The target was a DUF3718 domain-containing protein from Gammaproteobacteria.

Target sequence: MNIPKNRAARNLLLVAATCSLLMACNSSTQDEQLAWINDWDSFARYEQKMEMLNNCFKQANVRSMSEEMSAKQQRTFNSCELNSIVEIAEDEGIYLDAELLQANIIQL

Starting minibinder: MLSIKEELKRIKKRFLKFVEKNLEEKDVEEAKKILKEFEEGKTNAEEAIKKLKEFVVKVKPKLSPKKKYQLSRLALILIYFIEEYEAEKNQ

Backbone model:
């Protein structure tokens, strides 16, 4: 008898508890989201934003950032940009509502 | 394949078209002046970029949220090509 002396069992319980708390806490207030969006819209993130834009131009098969996009290219670019912004915000702990993001940054 | 100068000319046109469509005549004249002074050599890239950033910050409150971001994106691309043009010229 002595189930609790197994280090693997304790680690599994700890991980399960941590995962439950993280899933239950994945939200951001509207004020937090708007503050993040305003910062993203600023020039403070120039290099990060240029890297994202360059990647999304490549995904949309746009040869130059100065080029006007076709409707199809624009849809691909906008989807890439939206997904990238959501991912970057989540890495920083900000969980953006799709409707708020689309109202303030990107219309699909 | 377009040269840096031609790329800059294209993005400048797109930027000014956006400003003309969405902002007041005085804002249009200010944006044109900033870019004209740079093209005429009256300002360098650093000076032009500073003025462009200040311009964008000043006019953003006049725009809807989606148009604020569209202006920012155009301005970022414009700034990128201004820097590339300056770098190429100094080689």
């Amino acid at each position: 008898m002595n189930i609790p002396k197994n280090r693997a069992a304790r680690n599994l319980l700890l991980v399960a508890a941590t995962c439950s708390l993280l899933m239950a806490c994945n939200s951001s207030t509207q004020d937090e989201q708007l503050a993040w969006i305003n910062d993203w819209d600023s020039f403070a993130r120039y290099e990060q934003k240029m890297e994202m834009l360059n990647n999304c131009f490549k995904q949309a098969n746009v040869r130059s950032m100065s080029e006007e996009m076709s409707a199809k290219q624009q849809r691909t670019f906008n989807s890439c940009e939206l997904n990238s912004i959501v991912e970057i915000a989540e890495d920083e702990g900000i969980y953006l509502d799709a409707e708020l993001l689309q109202a303030n940054i990107i219309q699909l | 394949m377009l040269s840096i100068k031609e790329e800059l000319k294209r993005i400048k046109k797109r930027f000014l078209k956006f400003v003309e469509k969405n902002l007041e005549e005085k804002d249009v004249e200010e944006a044109k002046k900033i870019l004209k002074e740079f093209e005429e050599g009256k300002t360098n890239a650093e000076e032009a970029i500073k003025k462009l950033k200040e311009f964008v910050v000043k006019v953003k409150p006049k725009l809807s949220p989606k148009k604020k971001y569209q202006l920012s994106r155009l301005a970022l691309i414009l700034i990128y090509f201004i820097e590339e043009y300056e770098a190429e010229k100094n080689q």

Every structure and every effect on binding described here was predicted by computation, and none was measured.

Introduced into the starting binder, which served as the first template, L52→I + K66→S produced no net change in predicted binding. Position 52, in helix 3, made no lasting contact with the target as either residue. In helix 4, K66 had rested against target A103 and hydrogen-bonded to Q107, whereas serine only grazed target A103 and I105. The lysine's contacts therefore seemed dispensable, but the template stayed as it was.

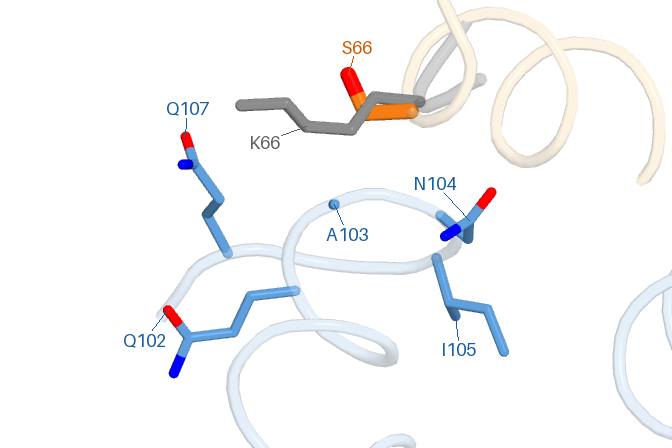
K66→S near target A103, I105 and Q107, with the old side chain in gray, the new one in orange and target residues in blue. Only one of the repeated predictions is pictured each time, with dashes for its possible hydrogen bonds; some don't hold up in repeat predictions, and the text doesn't count them.

Grafting K17→R + K66→S + L76→H onto the template improved its modelled grip, and this candidate became the template. Position 17 in helix 1 had no stable contact before or after, and the serine again only brushed the target. In helix 4, histidine kept leucine's place against target F43, Y46 and K49, while binder Y80 gained a backbone hydrogen bond to target Y46. A polar ring may have suited these aromatic and charged neighbours, although L76→H was never tested alone.

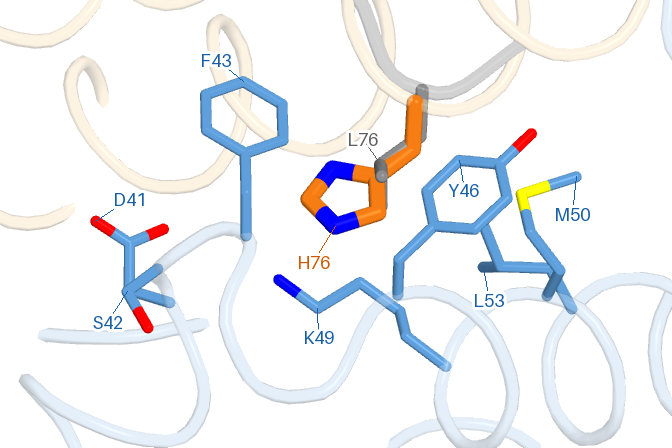
L76→H among target F43, Y46, K49 and M50.

With E7→L + K68→N + F81→T, predicted binding came out far weaker than for the template, and the binder could not be placed reliably. Binder E7 had hydrogen-bonded to target S64 and S66, binder F81 had leaned on target M65, and binder K68 had hardly reached target D41. Leucine's side chain cannot hydrogen-bond and threonine offers little nonpolar surface, so two holds on the same target loop were probably weakened together.

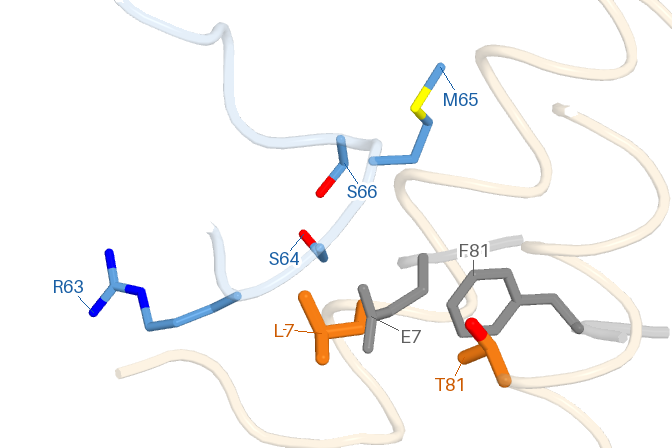
E7→L + F81→T beside target S64, M65 and S66.

Placed in the template, R73→V + I77→L made no overall difference to computed binding and was not kept. Valine preserved the arginine's contact with target L53, but lost its packing against F77 and its salt bridge to E81. Leucine met target F57 and M65 as isoleucine had, while binder Y69 lost touch with target W40 and D41. The arginine's salt bridge apparently was not essential.

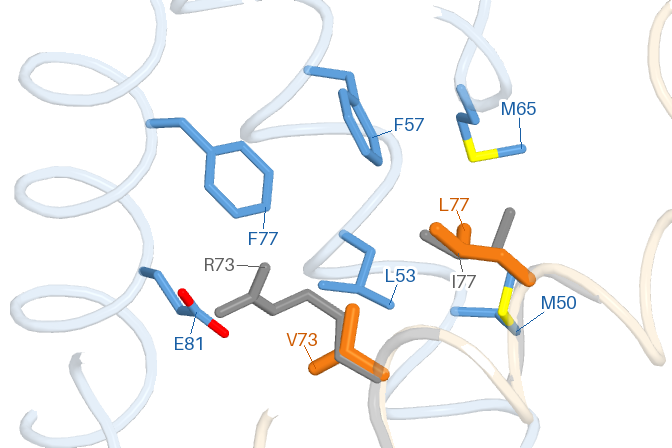
R73→V + I77→L with target L53, F57, M65, F77 and E81.

Adding S72→K + A75→W to the template greatly loosened its predicted grip, leaving no trustworthy bound arrangement. Binder S72 had hydrogen-bonded to target D41 and K49, including the backbone of D41, and binder A75 had sat against target F43. Both were small residues close to the target, so the likeliest explanation was crowding. The new lysine may also have been repelled by target K49.

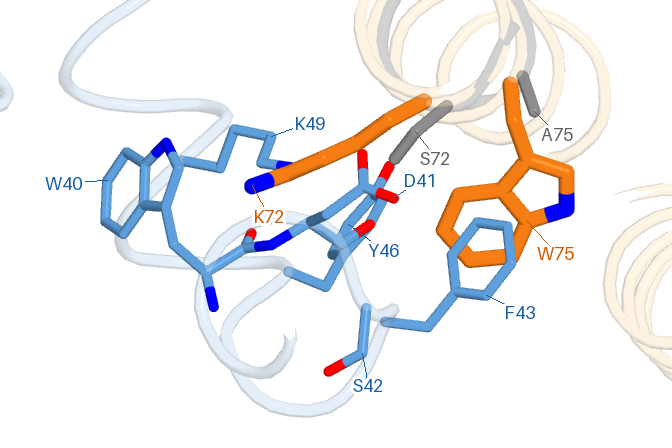
S72→K + A75→W laid onto the template's pose, near target D41, F43 and K49.

With E7→D + K53→E, computed binding came out stronger than for the template, and both mutations were carried forward. The shorter aspartate kept the hydrogen bonds to target S64 and S66 and also nestled against the latter. Position 53 in helix 3 stayed against target F43 despite its reversed charge. Elsewhere, binder S66 gained a backbone-to-backbone hydrogen bond with target A103, while binder R14 lost a bond to the backbone of target M65 and binder Y69 left target W40 and D41. This mixed exchange did not clearly explain the gain.

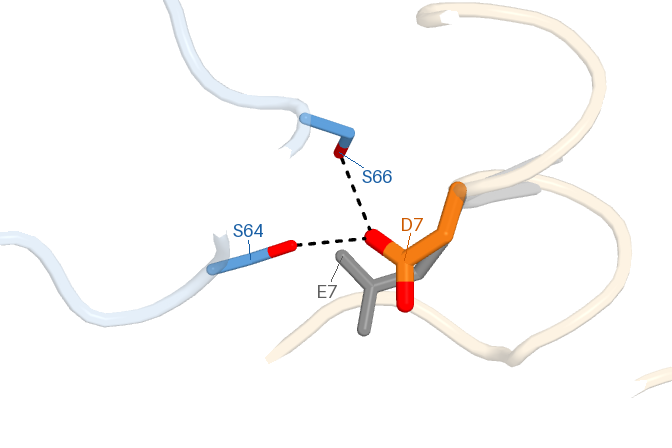
E7→D next to target S64 and S66.

Introduced into the new template, Y69→W + Y80→D produced a large loss in predicted binding, with no dependable pose. Binder Y69 had lain against target E81 and I105 and hydrogen-bonded to E81, while binder Y80 had covered target M50 and M65. A carboxylate between two methionines would be costly to strip of water, and tryptophan may have been too bulky, but the effects could not be separated.

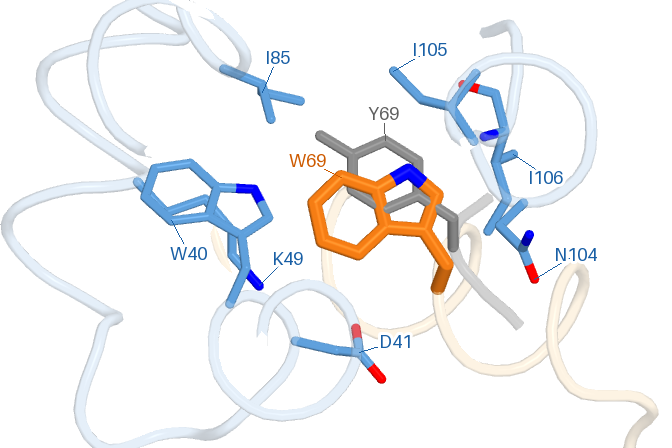
Y69→W with target W40, K49, I85 and I105.

Grafting M1→S + A75→R + I77→L onto the template sharply weakened its modelled hold, and no convincing complex formed. Binder M1 had only skimmed target R63, and I77→L, facing target F57 and M65, had been tolerated earlier. Suspicion thus fell on A75→R, which again put a long side chain where a methyl group had met target F43.

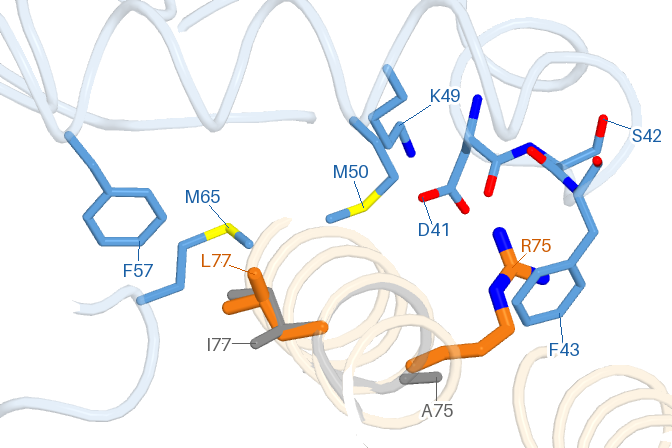
A75→R + I77→L laid onto the template's pose, with target F43, F57 and M65.

With I11→M + R14→F, both in helix 1, binding was predicted to be much weaker than for the template. Methionine made fuller contact with target S66 than isoleucine had. Phenylalanine still lay against target E68, but lacked the arginine's hydrogen bond to the backbone of target S66. The backbone bonds from binder S66 to target A103 and from binder Y80 to target Y46 also disappeared. Losing a positive hydrogen-bond donor beside an acidic loop was a plausible cause.

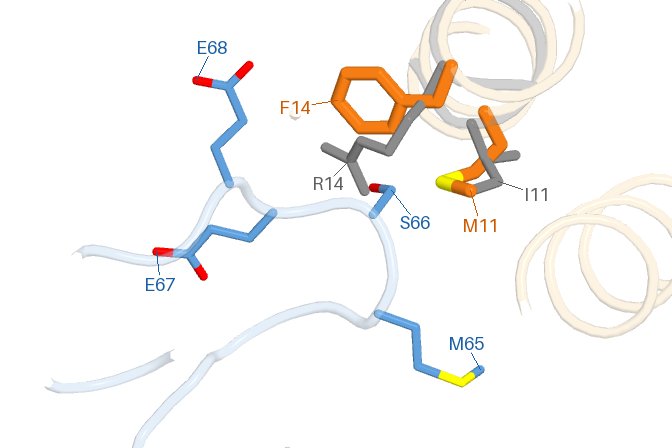
I11→M + R14→F along target M65, S66, E67 and E68.

In the template, E53→Q + Y80→V + F81→V caused a steep drop in computed binding. Glutamine stayed against target F43. Binder V80 retained the backbone bond to target Y46 and touched Y46, M50 and M65, while binder V81 kept target M65 but lost S66. So little change in partners hardly accounted for the drop, though valines presumably filled this surface less completely than aromatic rings.

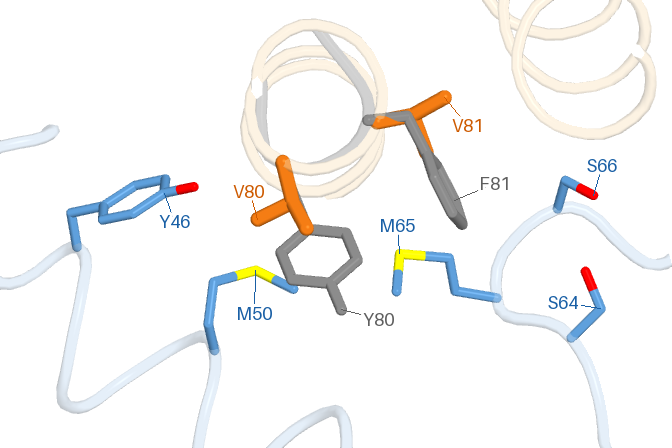
Y80→V + F81→V with target Y46, M50, M65 and S66.

Grafting R73→N + F81→Y + E83→R onto the template tightened its predicted grip, and this candidate took its place. Asparagine gave up the salt bridge to target E81 and the contact with F77, but hydrogen-bonded to both K49 and E81 while staying against L53. Tyrosine kept phenylalanine's packing on target M65 and S66 and added a hydrogen bond to S64. Binder R83 settled against target Y46, where glutamate had no longer made steady contact.

Helix 1 also engaged further, as R10 formed a salt bridge with target E67 and R14 regained its bond to the backbone of target M65. Binder S66 lost its bond to target A103. The richer polar network probably helped, but no single mutation could be credited.

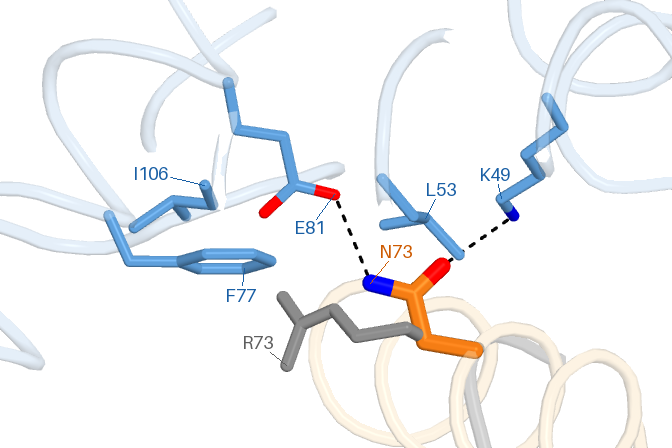
R73→N among target K49, L53, F77 and E81.

With N73→D + I79→R + Y80→D, modelled binding came out far below the template's, and the binder's placement became uncertain. Aspartate at 73 would have faced target E81 with a like charge and no amide to donate a hydrogen bond. The other mutations put charges where binder I79 had packed against target F43 and Y46, and binder Y80 against target M50 and M65. Any of these mismatches could have contributed.

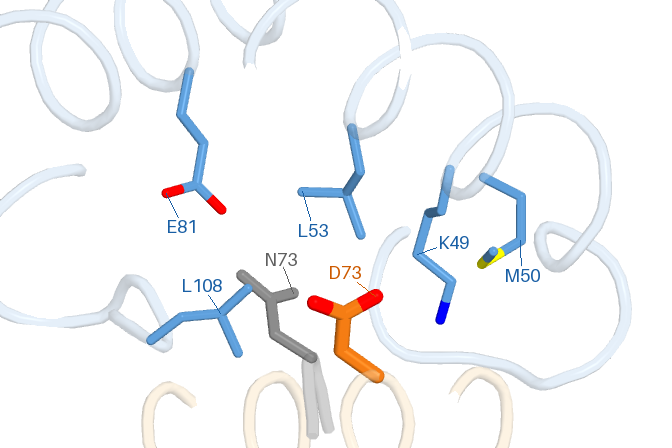
N73→D near target K49, L53 and E81.

Introduced into the template, Y69→L + A75→S + R83→H left predicted binding about the same and was not adopted. Leucine lost the tyrosine's hydrogen bond to target E81 but packed against E81, I105 and I106. Serine fitted against target F43, while histidine lost the arginine's contact with target Y46. Binder R10 lost its salt bridge to target E67, and target D41 lost a salt bridge from binder K60 and a hydrogen bond from binder S72. The contacts did not reveal why these losses cost so little.

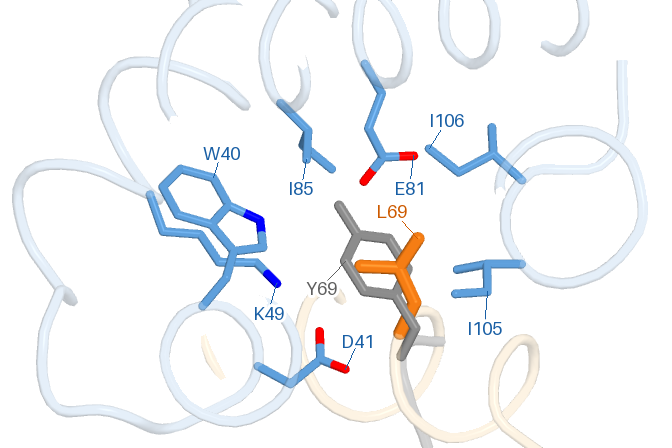
Y69→L with target E81, I85, I105 and I106.

Adding R14→V + K60→A + Y69→V to the template severely loosened its computed grip and shifted the pose. Binder R14 had bonded to the backbone of target M65 and S66 and paired with E68, whereas valine touched target L108 instead. Alanine gave up the lysine's hydrogen bond and salt bridge to target D41, and V69 held no steady contact. Binder R10 and R17 also lost their salt bridges to target E67 and E68, and binder P65 left target N104. Removing anchors from three helices at once probably let the binder slide.

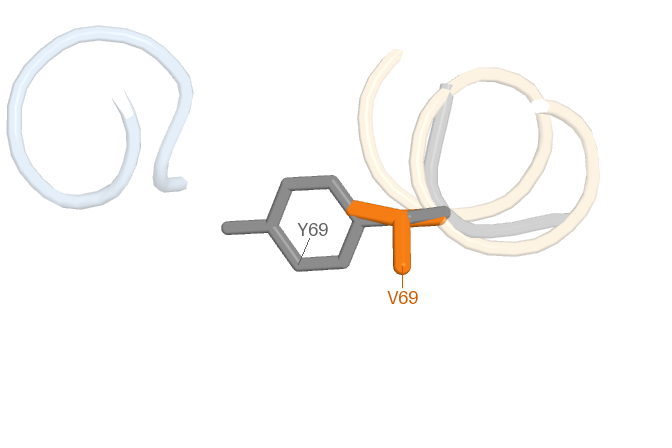
Y69→V with the old binder laid onto the new pose and no target residue near enough to be drawn.

With Y69→V + H76→V + Y81→L, expected binding was far weaker than for the template. Binder V69 reached only target I105. V76 kept the histidine's packing partners and added target L53, but lost the backbone bond to Y46, while binder L81 retained only target M65. Binder R10, R14 and N73 lost polar links to target E67, M65 and K49, respectively. Smaller aliphatic side chains seemed unable to replace these polar rings all at once.

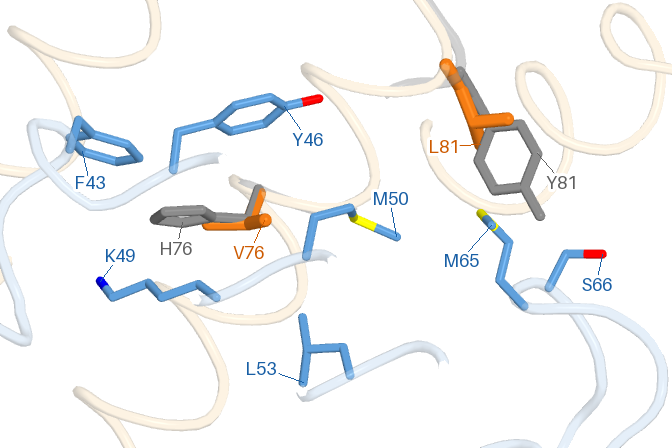
H76→V + Y81→L with target F43, Y46, K49, L53, M65 and S66.

Brought into the template, R14→T + E53→V + Y80→V produced a large loss in predicted binding and left no credible pose. Threonine was probably too short to reproduce the arginine's bonds to target M65, S66 and E68, and Y80→V again removed the ring over target M50 and M65. Binder position 53, against target F43, had already accepted both charges, but the effect of valine there remained unknown.

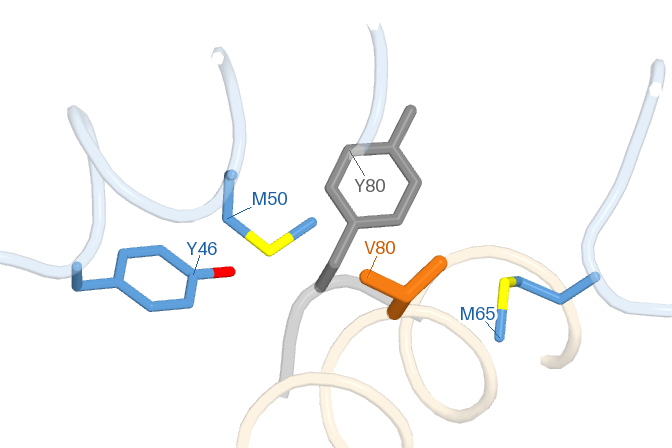
Y80→V beside target Y46, M50 and M65.

The best design overall carried E7→D + K17→R + K53→E + K66→S + R73→N + L76→H + F81→Y + E83→R. It was predicted to bind far better than the starting binder, through a confidently modelled interface.

Final sequence: MLSIKEDLKRIKKRFLRFVEKNLEEKDVEEAKKILKEFEEGKTNAEEAIKKLEEFVVKVKPKLSPSKKYQLSNLAHILIYYIREYEAEKNQ

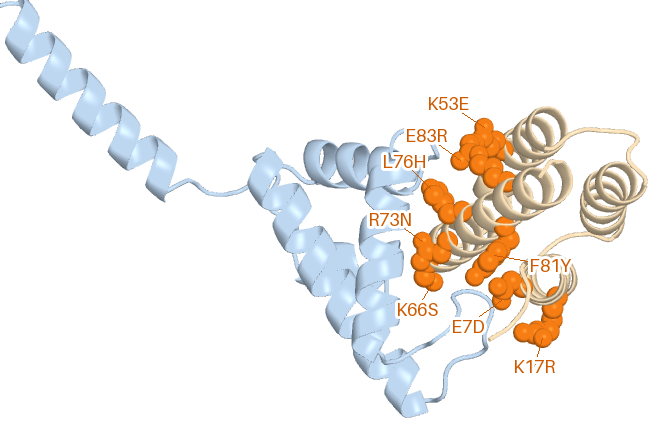
The final complex, with the target in pale blue, the binder in pale orange and side chains that differ from the start as orange spheres.

The predictions favored a binder whose helix 4 covered the target's F43, Y46, M50, F57 and M65. On the binder, that meant a small residue at 75, histidine at 76, aliphatic residues at 77 and 79, and aromatic rings at 80 and 81. Short, neutral hydrogen-bonding side chains at 72 and 73 suited target D41, K49 and E81, with binder K60 also holding D41. Position 69 accommodated tyrosine or leucine against target I105. From helix 1, the target loop spanning S64 to E68 was best served by an acidic residue at 7 and arginine at 14, supported by arginines at 10 and 17.

The predictions disfavored candidates with bulky residues at binder positions 72 or 75, charges at 79 or 80, smaller side chains at 80 or 81, valine or tryptophan at 69, or any tested replacement of R14. Because the mutations always came in groups, these preferences were inferences from combined changes. The designs predicted to bind best preserved the hydrophobic core of the interface and arranged polar contacts around it.